The target is a magnesium- or manganese-dependent protein phosphatase from Streptomyces: MGGDLFAAARTTASTRLIIGDVRGKGLPAYSHAALILGAFRAAAHRQATLPRLARHLDGAIRWDTSQWHTTTNNTNPNTSTGTGVDTETDTGTGTDAGAGVGAGAEETFATVSLLDIPDHRHELSTISCGHPPPLLLRNGHAHPLTPHHTALPIGLGTLAGPPNYPIETFPFHPGDLLLLYTDGVTEARNPHGTFYPLTERAPAWTHHTPHHLLQQLRQDLLTHTNGRLTDDAAAVAIRRLPPHPHTPDHPHAGDGAT

The starting binder is a 125-residue nanobody: QVQLQESGGGLVQAGGSLRLSCAASGRTSDVVLIGWFRKAPGKEREFVAAILLFNDITYYADSVKGRFAFSRDNAKNTVYLQMNSLKPEDTAVYYCVAVSLELDPLGRNRLIKYWGQGTQVTVSS

The binder's CDR3 lies along the target's Arg23 to Lys25 and Glu106 to Phe109, while CDR2 reaches Gly130, His131 and Thr150 to Pro153. In CDR1, Asp30 pairs with the target's Lys25. Numbering runs sequentially along each chain, without an antibody scheme. All structures and effects come from computational prediction, not measurement. Each variant is compared with the baseline, the best design so far.

V32F/N109P in the binder is expected to lower affinity sharply. Val32 rests against the target's Phe109, and the binder's Asn109 hydrogen-bonds to Lys25, Glu106 and Glu107. The variant has no reliable docking. Proline lacks both the side-chain amide and the backbone NH, and phenylalanine may crowd its site, but the two effects cannot be separated.

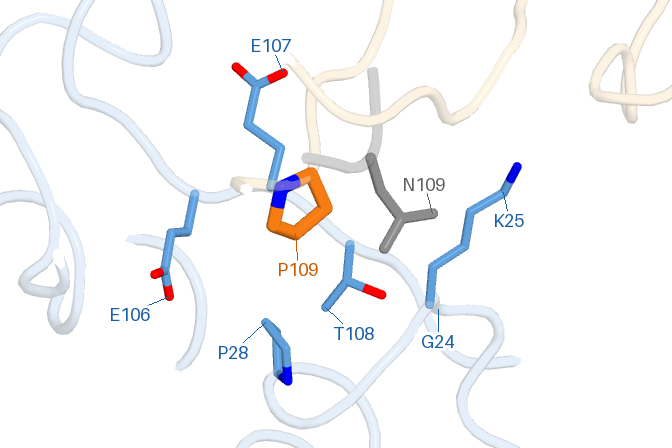
N109P near the target's Lys25, Glu106 and Glu107, with the old side chain gray, the new one orange and target residues blue. Here and below, any dashes link polar atoms that lie close in one sampled model; the text goes by what most predictions agree on, which may be fewer bonds.

The F54P/K113E variant is predicted to leave the binder less able to bind. In CDR2, Phe54 lies against the target's Arg23, Phe109 and Thr111, whereas proline only grazes Arg23. In CDR3, Lys113 brushes Leu159 and glutamate finds no lasting partner. The binder shifts and loses its Asn55 hydrogen bond to Gly130.

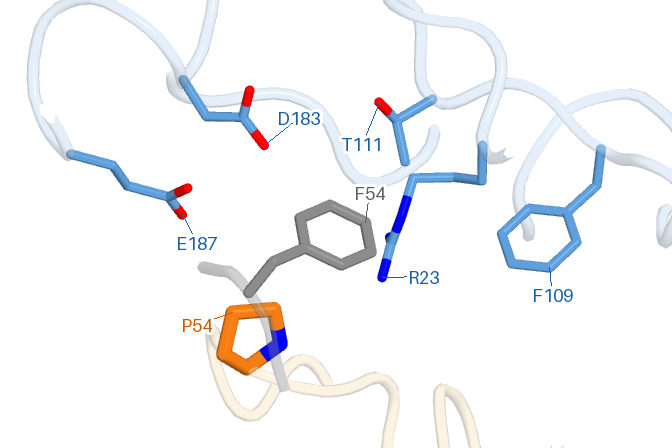
F54P beside the target's Arg23, Phe109 and Thr111.

Y59D/L101D/N109I is a major predicted setback for binding, and no convincing complex forms. The mutations remove the ring that covers the target's Thr150 to Leu152, the leucine against Arg23 and the amide of Asn109. Any of these losses could be responsible.

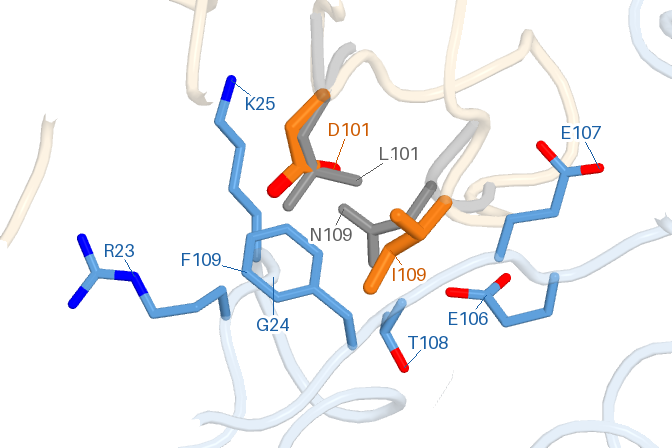
N109I and L101D laid onto the baseline pose, near the target's Arg23 to Lys25 and Glu106 to Phe109.

What N109G does to predicted binding is weaken it. Glycine keeps the main-chain hydrogen bond with the target's Glu107, but the bonds to Lys25 and Glu106 and the contacts with Gly24 and Thr108 disappear, and the binder shifts. Asparagine appears to tie these two target segments together.

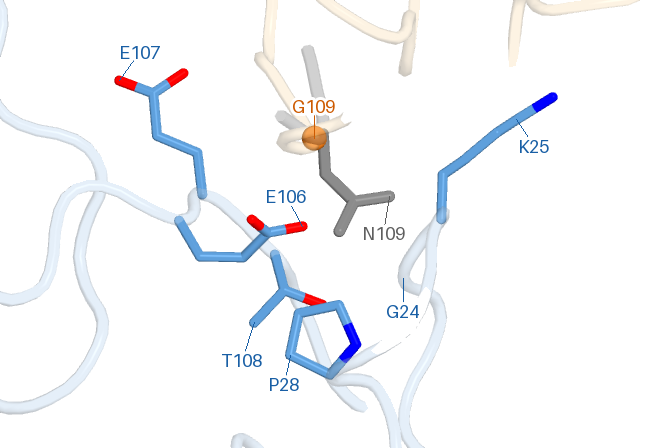
N109G with the target's Gly24, Lys25 and Glu106 to Thr108.

If L52I/N109G/I112Q is applied, modelled binding drops steeply, leaving no dependable pose. Leu52 in CDR2 touches the target's Gly130 and Pro153, while Ile112 in CDR3 scarcely reaches Asp96. The loss exceeds that of N109G alone, so at least one added mutation probably contributes.

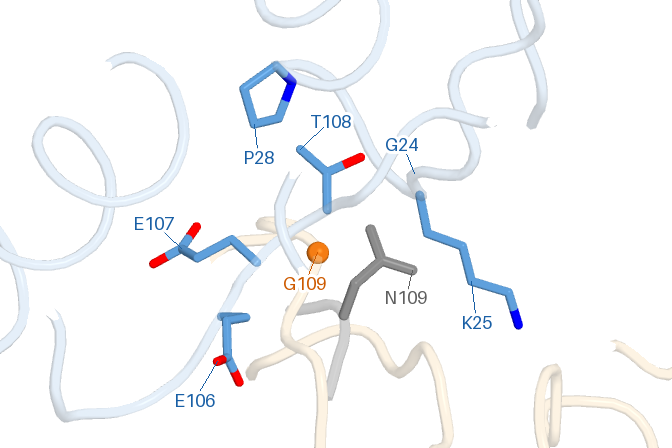
N109G, from the triple variant, near the target's Lys25, Glu106 and Glu107.

Introducing F54G is predicted to lower binding. The ring's contacts with the target's Arg23, Phe109 and Thr111 give way to a glancing approach to Glu187. Leu52 reaches Phe109 as the binder moves, but apparently cannot replace the missing bulk.

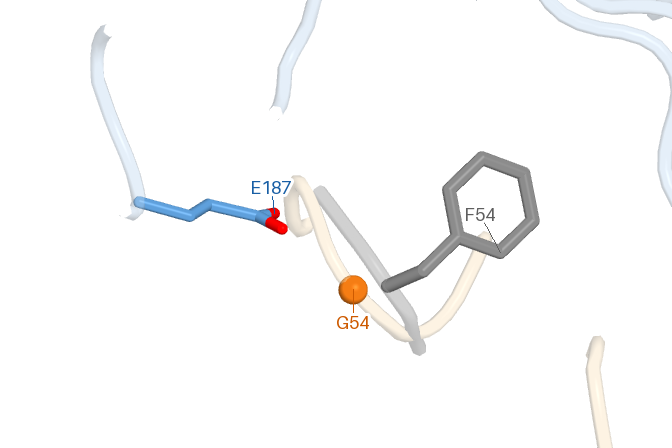
F54G near the target's Glu187, with the old binder laid onto the new pose.

L111D is expected to reduce affinity greatly. This CDR3 leucine sits against the target's Glu107 and Phe109, and its backbone hydrogen-bonds to Glu107. With aspartate, no credible pose remains, plausibly because a carboxylate replaces a nonpolar contact right beside another acid.

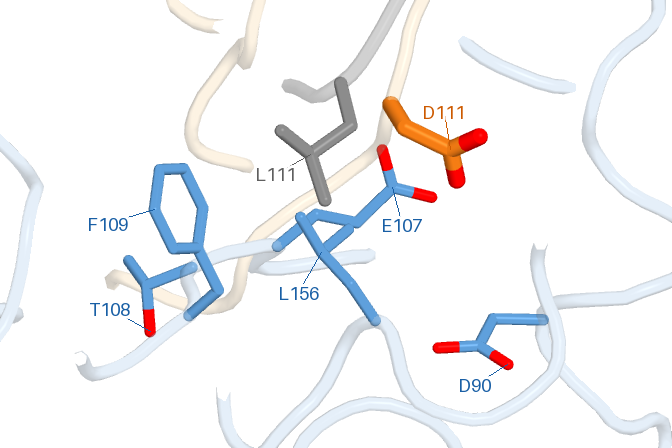
L111D laid onto the baseline pose, beside the target's Glu107, Thr108 and Phe109.

The F54I/K113P variant is predicted to bind better and becomes the baseline. Ile54 keeps the contact with the target's Arg23 and trades Phe109 and Thr111 for Glu187. Pro113 settles against Trp68, which the lysine did not engage. The binder shifts, bringing framework residues Phe37, Lys39 and Arg45 onto Trp68, Thr71 and His69, respectively. This added surface may explain the gain, though neither mutation is tested alone.

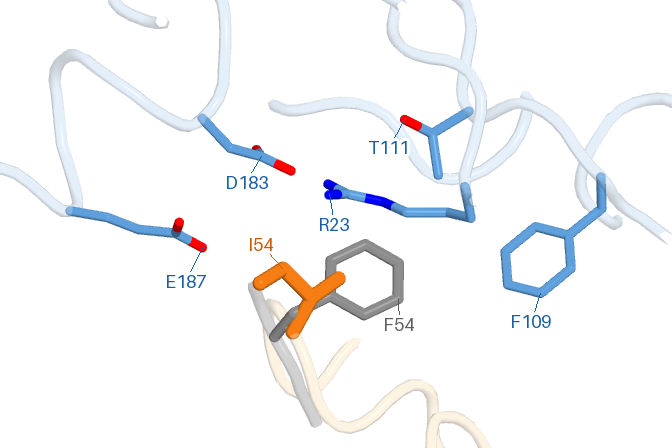
F54I among the target's Arg23, Phe109, Thr111 and Glu187.

D30E is a neutral change for computed binding, and the baseline stays. Glutamate makes the same salt bridge with the target's Lys25 as aspartate, so this pairing seems to tolerate an extra methylene.

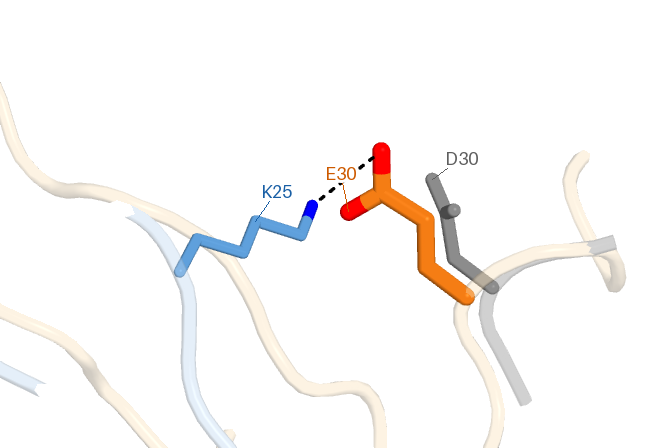
D30E beside the target's Lys25.

N55V/V99A/R110Y weakens predicted binding severely. In the baseline, Asn55 hydrogen-bonds to the backbone of the target's Gly130, Val99 touches Trp68, and Arg110 forms a salt bridge with Glu107 and a hydrogen bond to Ala105. The variant cannot be placed with confidence. It changes three contact sites at once, so none can be singled out.

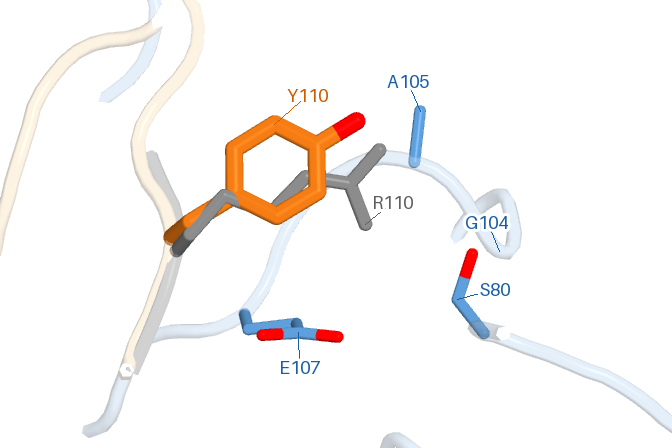
R110Y laid onto the baseline pose, near the target's Ala105 and Glu107.

With Y59D alone, modelled binding falls a long way. Tyrosine spans the target's Thr150 to Pro153 and hydrogen-bonds to the Ala151 backbone, while aspartate retains only Leu152. The binder's Arg45 also loses its hold on His69 and Thr71. A short, charged side chain seems a poor cover for this largely nonpolar stretch.

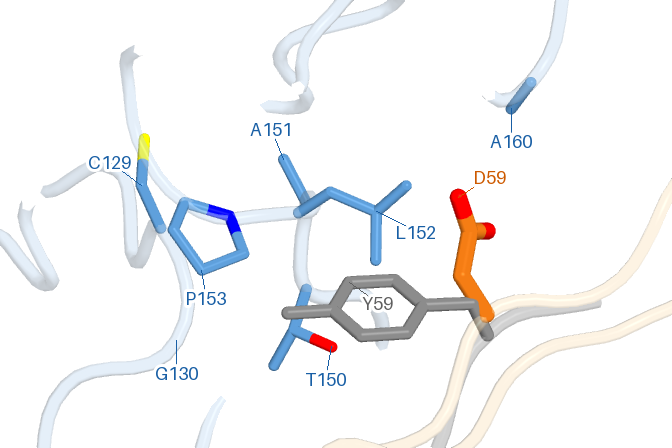
Y59D against the target's Thr150 to Pro153.

Introducing D30T is expected to lower binding. The salt bridge to the target's Lys25 vanishes, and the binder's Leu101 and Leu103 lose that lysine too. Since glutamate is tolerated here, the negative charge probably matters more than the length.

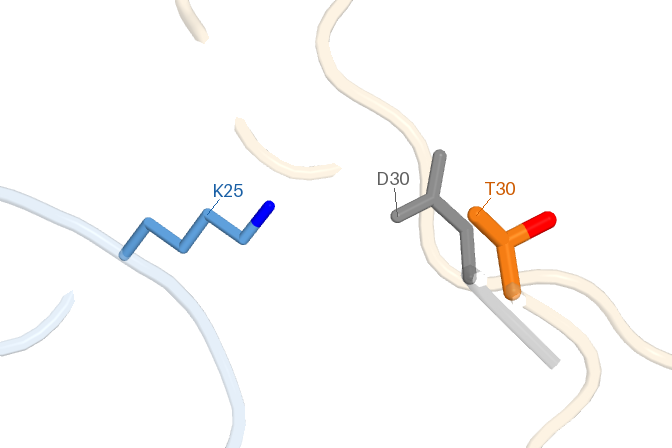
D30T beside the target's Lys25.

I54L/I57L/I112N is expected to leave affinity about the same and is not carried forward. Leu54 keeps the target's Arg23 but loses Glu187, and Leu57 meets Gly130 and Thr150 just as isoleucine does. Position 112 has no persistent contact before or after. The two CDR2 sites appear to accept either isomer.

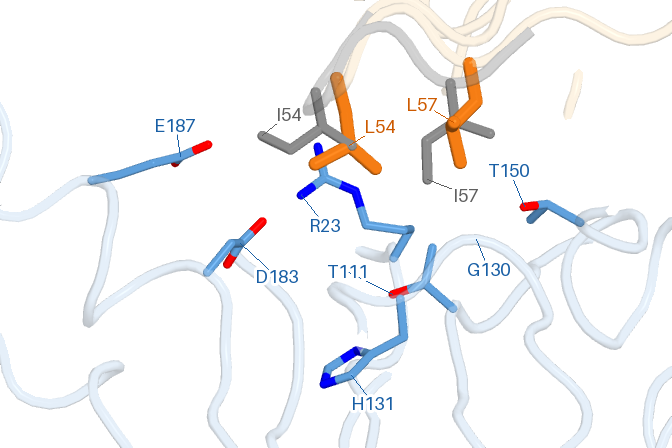
I54L and I57L near the target's Arg23, Gly130, Thr150 and Glu187.

The L103D/P113L variant is predicted to bind less well. Leu103 in CDR3 leans on the target's Lys25, but aspartate makes no stable contact despite its complementary charge. Leu113 reaches Trp63 and Gln67 as well as Trp68, yet the binder shifts and framework contacts with Trp68, His69 and Thr71 are lost. More contact at one residue need not mean a better interface, though either mutation could cause the decline.

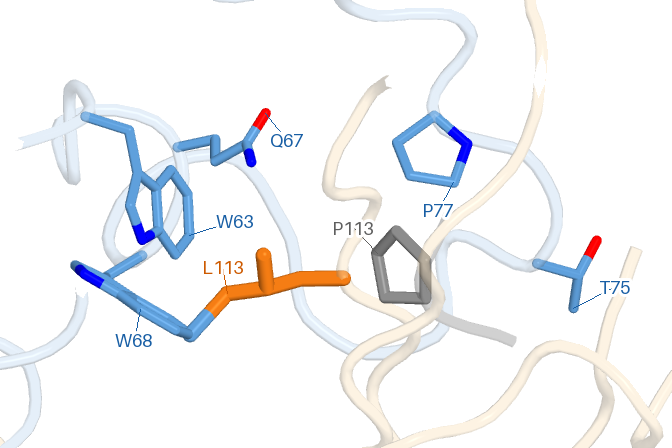
P113L with the target's Trp63, Gln67 and Trp68.

N55R is a predicted improvement for binding and gives the new baseline. Arginine preserves the hydrogen bond to the target's Gly130 backbone, extends along His131 and Pro132, and forms a salt bridge with Asp183. These gains apparently outweigh the nearby positive charge of the target's Arg23 and the loss of Tyr59's contacts with Thr150 and Pro153.

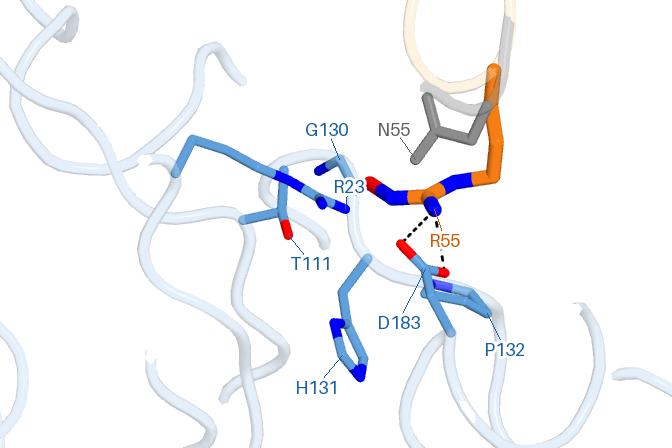
N55R among the target's Arg23, Gly130 to Pro132 and Asp183.

I34V/R55N/Y59F strengthens predicted binding, and all three mutations are kept. Position 34 in CDR1 has no steady partner in either form. The restored Asn55 gives up the salt bridge but still hydrogen-bonds to the target's Gly130 and touches Asp183. Phe59 loses the hydrogen bond to Ala151, while its coverage widens from Ala151 and Leu152 to include Gly130, Thr150 and Pro153. The ring may thus matter more than the hydroxyl, although Y59F is not tested alone.

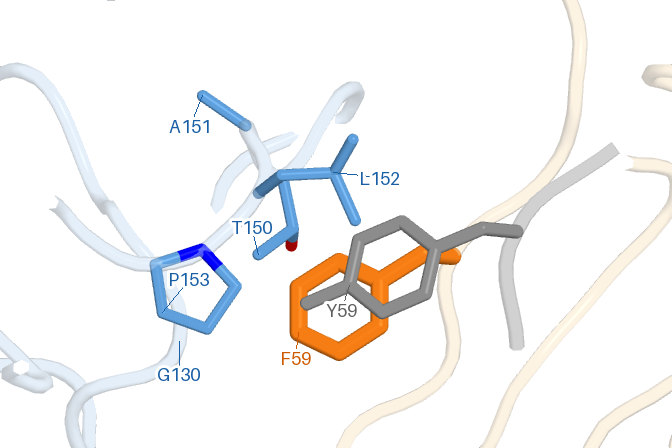
Y59F against the target's Gly130 and Thr150 to Pro153.

If L52T is applied, computed binding drops heavily, and the variant is set aside. Leu52 now lies against the target's Phe109 and Gly130, and with threonine no trustworthy pose emerges. The smaller, polar side chain probably fails to fill this nonpolar spot.

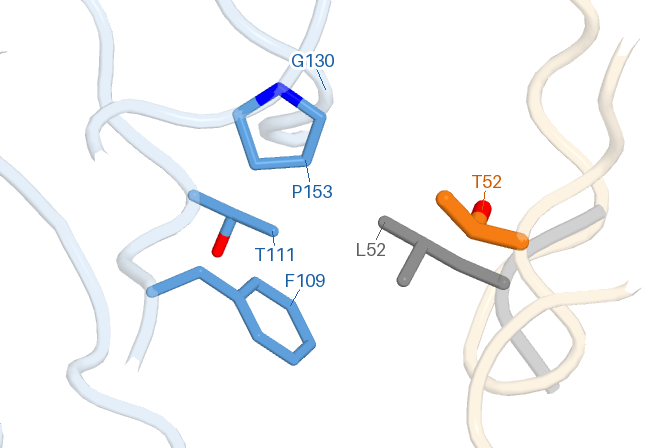
L52T near the target's Phe109, Thr111, Gly130 and Pro153.

The best design carries I34V/F54I/Y59F/K113P relative to the start, and is predicted to bind far better, with a confidently modelled interface: QVQLQESGGGLVQAGGSLRLSCAASGRTSDVVLVGWFRKAPGKEREFVAAILLINDITFYADSVKGRFAFSRDNAKNTVYLQMNSLKPEDTAVYYCVAVSLELDPLGRNRLIPYWGQGTQVTVSS

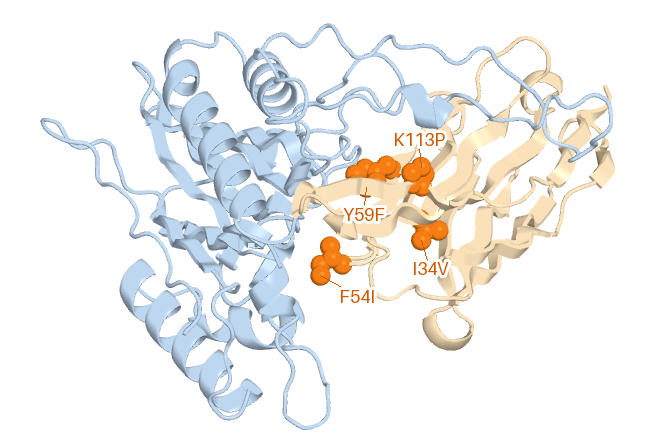
The final complex, with the target pale blue, the binder pale orange and side chains that differ from the start as orange spheres.

Against this target, the predictions favor nonpolar CDR2 side chains with enough bulk: leucine at 52 by the target's Phe109, isoleucine or leucine at 54 and 57, and an aromatic ring at 59 over Thr150 to Pro153. They also favor a hydrogen-bond donor at 55 for the Gly130 backbone, either asparagine or arginine, and an acid at 30 for Lys25. In CDR3, they favor Asn109 linking Lys25 to Glu106, and Leu111 against the target's Glu107 and Phe109. Pro113, on less direct evidence, goes with a pose that brings the framework onto Trp68 to Thr71.

The clearest changes to avoid are aspartate at 59 or 111 and threonine at 52, each a large predicted loss on its own. Glycine at 54 or 109 and loss of the charge at 30 are also disfavored, though less severely.